# A nanobody against a halobacterial HAD-superfamily hydrolase

The target is a HAD-superfamily hydrolase, subfamily IA, variant 1, from Halobacteria.

Target sequence: MIDDVSAVVYDLDGTLVNLVVNWKQVARDVADVLSDHGVDASGADLWAMLDLADEANARGAVESVIGDHECLGARRSKRLPHADELLRRDVPVGVCSLNCEASCHVSLETHGLADAVDAVVGRDSVPTRKPDPEPLRATLRTLGIDGPALFIGDSPRDELTAERAGVAFEYV

Starting nanobody, numbered sequentially along the chain: QVQLQESGGGLVQPGGSLRLSCAASGDTFILEAVGWYRQSPGKQRELVATITTGGITEHVYSVKGRFTISRENAKNAWYLQMNSLKPEDTGVYYCHAELFNDGHSWGQGTQVTVSS

Every structure here is computed, and every effect comes from comparing predicted interfaces rather than from measurement.

## The edge of CDR1 and the base of CDR3

We begin with L31I, in the binder's CDR1, where the leucine only grazes the target's D45. Predicted binding is improved, and this mutant becomes the template, the best design so far, on which we build. The isoleucine is just as peripheral, and the binder's D102 loses a salt bridge to the target's R157, so the contacts do not explain the gain.

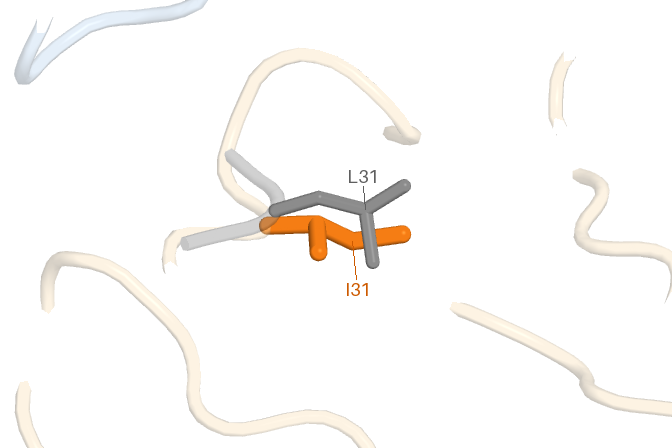
L31I, with no target residue near enough to draw; close-ups show old side chains in gray, new ones in orange and target residues in blue. The close-ups each come from a single predicted structure, whose polar contacts are dashed; the description keeps to bonds found in a majority of the models.

Next is E98Y, in CDR3. The glutamate lies against the target's R157, forming a salt bridge with it and a hydrogen bond to its backbone. The mutation is predicted to be damaging. Tyrosine rests on the target's P156 and R157 but makes neither polar contact, which suggests that an acid suits this arginine better than a ring does.

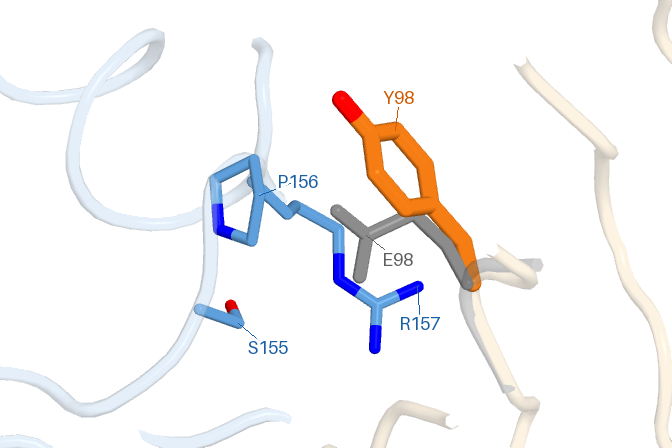
E98Y with the target's S155, P156 and R157.

One step along, L99I changes a residue whose backbone hydrogen-bonds to the target's R157. Predicted binding is sharply reduced. That bond survives, but the binder's E32 loses its salt bridge to the target's R129, and E98 its hydrogen bond to the R157 backbone. Perhaps the new shape shifts the surrounding loops.

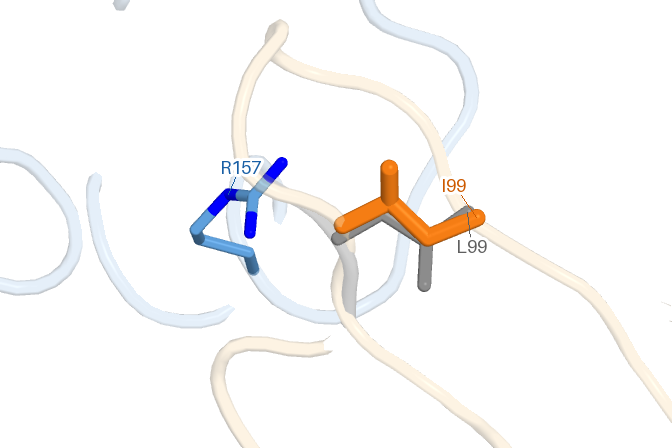
L99I with the target's R157.

## The middle of CDR3 and its CDR1 neighbours

Now take L99W+F100E+G103E. The binder's L99 and G103 bond to the target's R157 through their backbones, while F100 sits in a pocket formed by the target's W23, L46, W47, L50, I66 and R123. The combination is predicted to be severely damaging, and no reliable binding pose emerges. Putting a charge into that largely hydrophobic pocket is a plausible cause, though we cannot separate the mutations.

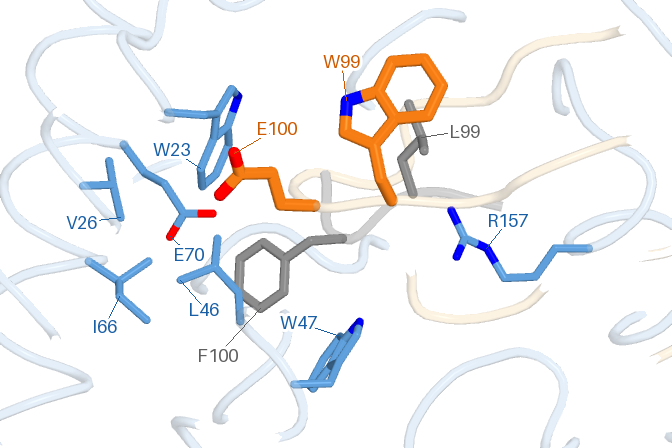
F100E and L99W, laid onto the template's pose, with target residues including W23, L46, W47, I66 and R157.

In I30V+H96F+L99I+D102T, the binder's I30 starts out against the target's W23, H96 against P156, and L99 bonded to R157. Its D102 hydrogen-bonds to the target's S97 and L98 backbone and pairs with K130. Predicted binding falls steeply, leaving no trustworthy pose. L99I is already costly alone, so we learn little about the others.

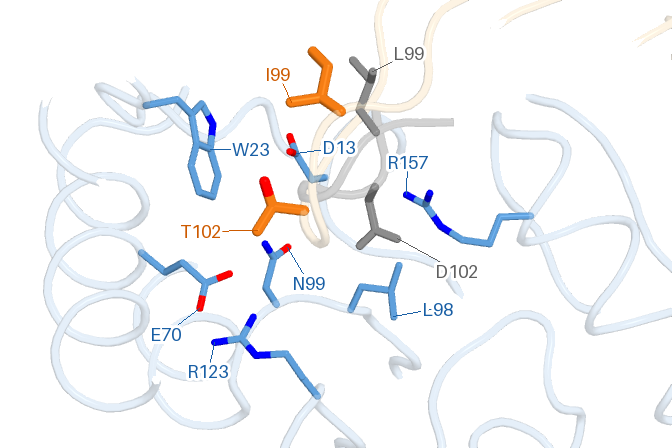
D102T and L99I with target residues including D13, W23, L98, N99 and R157.

F100W changes only the ring that fills the pocket beside the target's W23 and W47. This is predicted to be highly damaging. Tryptophan touches the same residues as phenylalanine, so the contacts give no explanation; the larger ring may simply fit poorly.

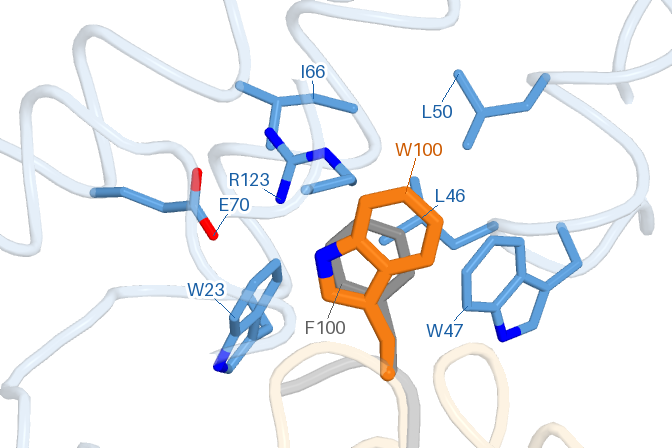
F100W among target residues including W23, L46, W47, L50, I66 and R123.

With F29Y we return to CDR1, where the phenylalanine lies on the target's W23, K24 and A27 and makes a backbone-to-backbone hydrogen bond with L46. Predicted binding is essentially unchanged, and we keep the template. Tyrosine preserves those contacts and adds a hydrogen bond to the K24 backbone, while the binder's D27 loses its salt bridge to K24. The two effects may cancel.

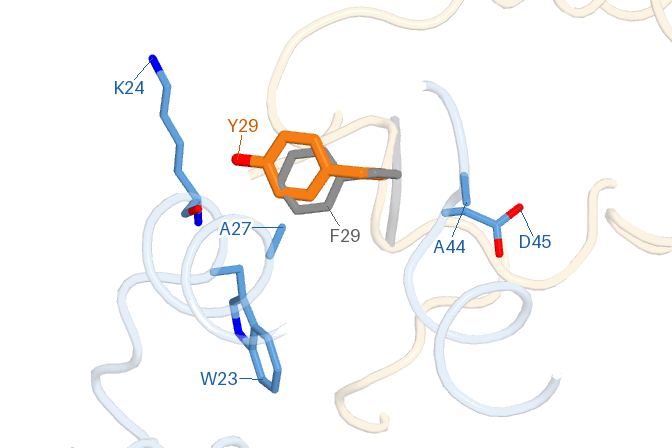
F29Y with the target's W23, K24, A27, A44 and D45.

## CDR2 and the surface around the target's W23 and W47

T53R+F100Y pairs the pocket ring with a CDR2 threonine that hydrogen-bonds to the target's D45. The pair is predicted to be advantageous and gives us a new template. Arginine forms a salt bridge with D45 and leans on the target's W47, while tyrosine keeps most of the pocket contacts and hydrogen-bonds to the target's R123. The binder's N101 also gains a backbone bond to R157, although E32 loses its bridge to R129. Either mutation could be responsible, since each supplies a suitable polar partner.

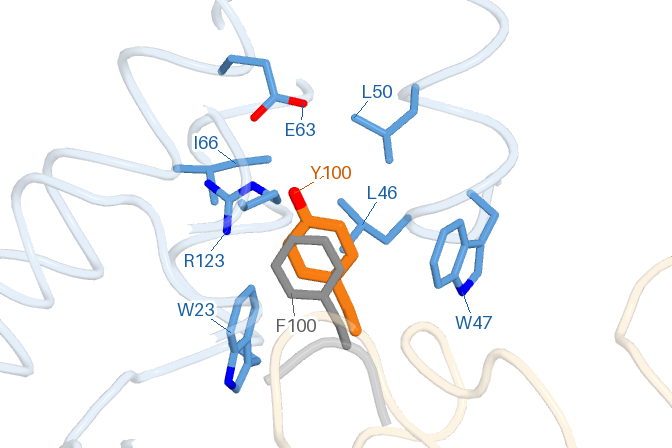
F100Y among target residues including W23, W47, I66 and R123.

Consider F29H+I31Y+N101Y. The binder's F29 covers the target's W23, K24, A27 and D45, and the I31 backbone now bonds to W47. Its N101 touches the target's W23 and hydrogen-bonds to E70 and R157. Predicted binding is greatly reduced, and the pose becomes uncertain. Two added tyrosines might crowd the interface, but we cannot single out a cause.

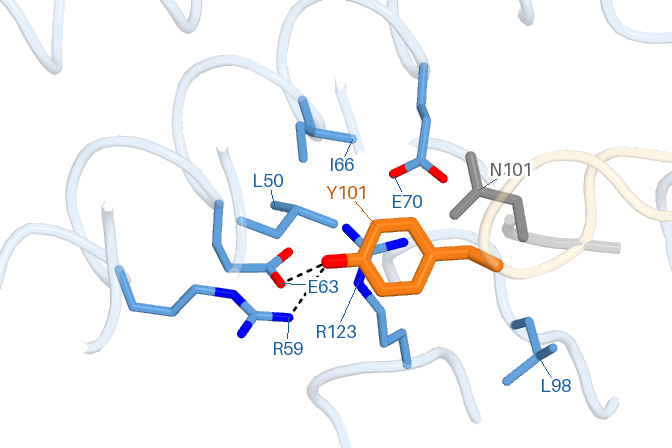
N101Y with target residues including E63, I66, E70, L98 and R123.

R53L+N101D replaces the arginine paired with the target's D45 and the asparagine bonded to its E70. The prediction is of heavy damage. Leucine still touches the target's W47 but cannot form the salt bridge. Aspartate hydrogen-bonds to the target's W23, yet loses E70 and sits close to D13. Repulsion between acids is a likely contributor.

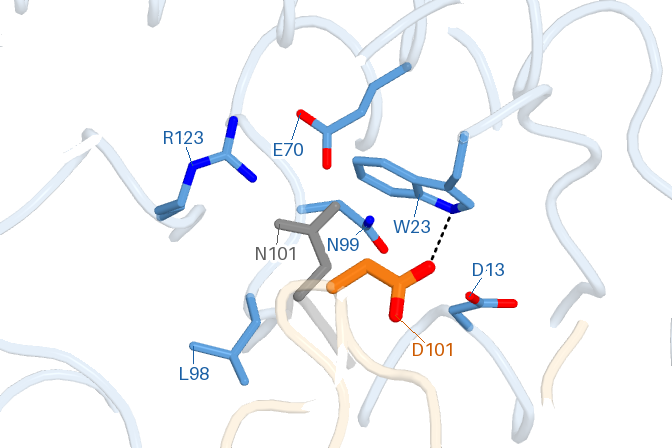
N101D with target residues including D13, W23, E70 and N99.

F29Y+E32L changes the ring on the target's W23 and K24, along with a glutamate that touches W47 and pairs with R157. Here predicted binding is much reduced. Leucine keeps W47 but loses the salt bridge, tyrosine lacks the backbone bond to the target's L46, and the binder's Y100 lets go of R123. Because F29Y alone is tolerated in an earlier template, suspicion falls on the leucine, which may be too nonpolar here.

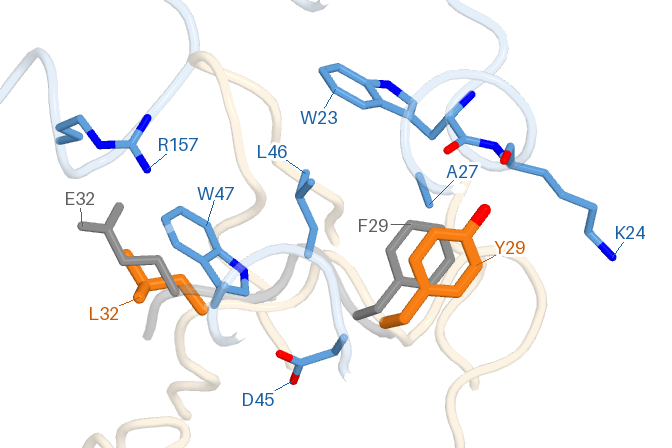
F29Y and E32L with target residues including W23, K24, L46, W47 and R157.

E32Y+R53S+Y100E alters the binder's partners for the target's R157 and D45, plus the pocket tyrosine. This mutant is predicted to be very damaging and has no dependable pose. As with the earlier glutamate at position 100, burying a charge may be the trouble, but again it is not tested alone.

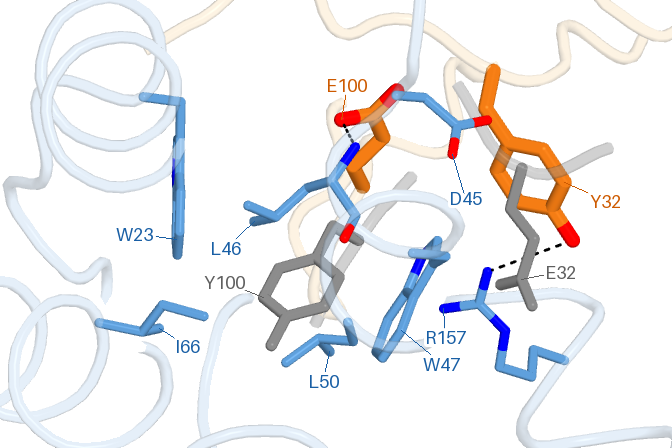
Y100E and E32Y with target residues including W23, L46, W47, L50 and R157.

## CDR3 between the target's D13 and R157

F29L+D102S replaces the ring on the target's W23 and the aspartate held by its S97, L98 and K130. Predicted binding drops a long way, with no convincing pose. Both mutants that replace D102 behave this way, hinting that its polar network outweighs the nearby negative charges of the target's D11 and D158. Both carry other mutations, however.

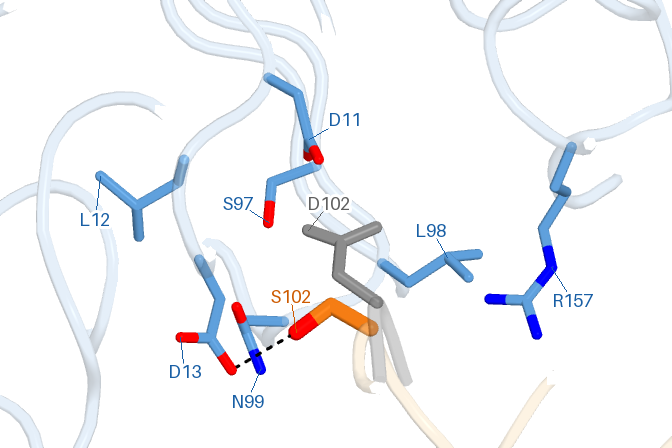
D102S with target residues including D11, D13, S97, L98 and R157.

In A33E+L99T+G103K, the alanine has no lasting target contact, and the leucine and glycine bond to the target's R157 through their backbones. Predicted binding is improved, so all three enter the template. Both backbone bonds remain, and E33 still has no steady partner. The lysine forms a salt bridge with the target's D13 and a hydrogen bond to N18, while the binder's I30 gains a backbone bond to W47. Pairing with D13 is an attractive explanation, though not an isolated one. Threonine is branched like isoleucine, so branching alone seems unlikely to explain L99I.

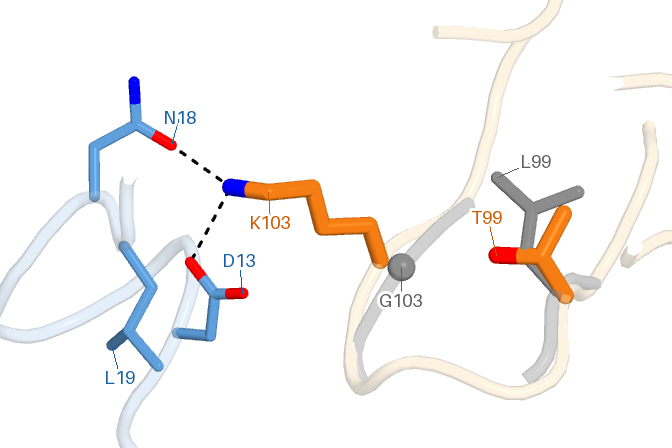
G103K and L99T with the target's D13, N18 and L19.

Then comes E32D+V34I+E98D+N101S. Both glutamates form salt bridges with the target's R157, the valine has no steady contact, and the asparagine touches W23 and bonds to R157 through its backbone. Together these are predicted to be advantageous, and the template takes all four. Serine keeps the asparagine's contacts, and I34 stays clear of the target. The aspartates touch the target's W47 and R157 respectively, but both salt bridges disappear. The binder's K103 trades its bond to R157 for one to the L19 backbone, and D102 regains a bond to the target's L98 backbone that the previous mutant lacks. Shorter side chains may let the loops settle better.

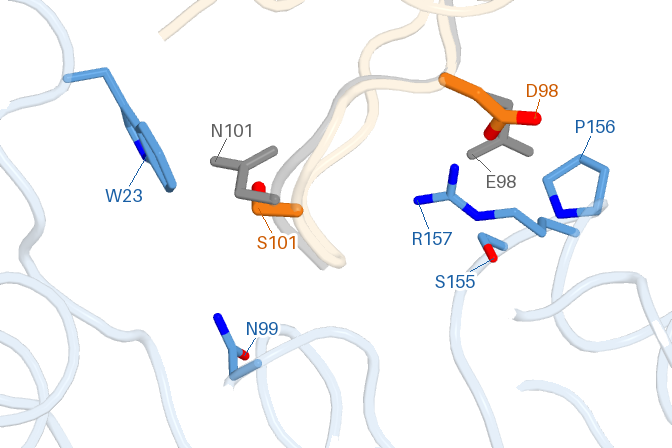
N101S and E98D with the target's W23, N99, S155, P156 and R157.

D32E+Y100F+S101G+K103R changes the binder's aspartate on the target's W47, its tyrosine bonded to R123, its serine on W23, and its lysine reaching D13, N18 and L19. Predicted binding is reduced. Glutamate restores a salt bridge to the target's R157, and arginine keeps the one to D13. But the hydrogen bonds to R123 and N18 vanish, and glycine gives up W23 and its bond to R157. Those losses probably outweigh the recovered bridge.

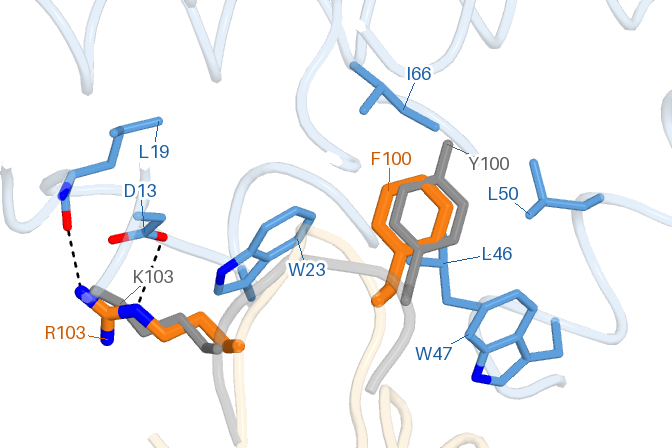
Y100F and K103R with target residues including D13, L19, W23, L46 and W47.

R53T+D98E+Y100F+K103H changes the arginine, which now only leans on the target's W47, the aspartate against R157, and the same tyrosine and lysine. This set is predicted to be damaging. Threonine hydrogen-bonds to the target's D45, and the binder's E98 and D32 both pair with R157. However, phenylalanine cannot hydrogen-bond to R123, histidine bonds to D13 and N18 without a salt bridge, and the binder's I30 loses its hold on L46 and W47. Again, extra bridges to R157 seem not to compensate.

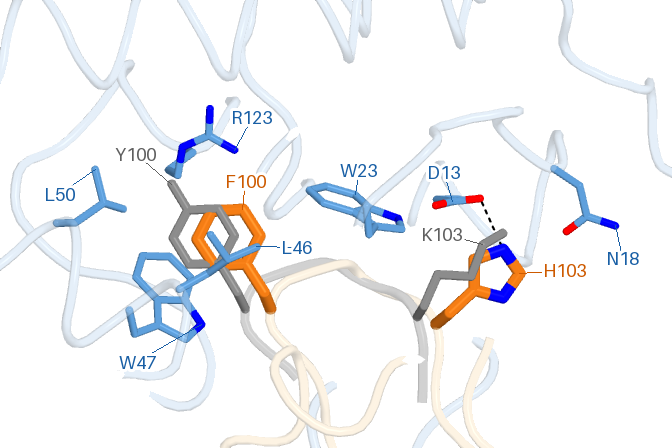
Y100F and K103H with target residues including D13, N18, W23, W47 and R123.

## The whole interface

The best design carries L31I+E32D+A33E+V34I+T53R+E98D+L99T+F100Y+N101S+G103K. Its predicted binding is greatly improved over the start, and its interface is modelled with confidence.

Final sequence: QVQLQESGGGLVQPGGSLRLSCAASGDTFIIDEIGWYRQSPGKQRELVATITRGGITEHVYSVKGRFTISRENAKNAWYLQMNSLKPEDTGVYYCHADTYSDKHSWGQGTQVTVSS

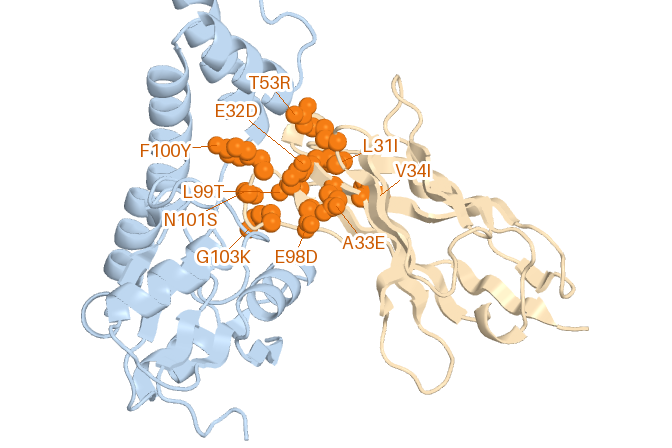
The final complex, with the target in pale blue, the binder in pale orange and side chains that differ from the start as orange spheres.

So what does this target want? The predictions favor a single aromatic ring at binder position 100, in the pocket around the target's W23 and W47, probably best as a tyrosine that reaches R123. They favor keeping aspartate at 102 for the target's S97 and K130, a small polar residue at 101, and lysine at 103 for its D13 and N18. Most of these preferences rest on combined mutations.

Around that core, the predictions favor phenylalanine or tyrosine at binder position 29, isoleucine at 31, and acids at 32 and 98, which need not form salt bridges. In the best design, the binder's I30, I31 and R53 also hold the target's W47, while Y37, H96 and W106 rest on its P156.

They argue against tryptophan at binder position 100, isoleucine at 99 and tyrosine at 98, each damaging alone in the models. More tentatively, they warn against an acid at 100 or 101, leucine at 32, and replacing the binder's D102.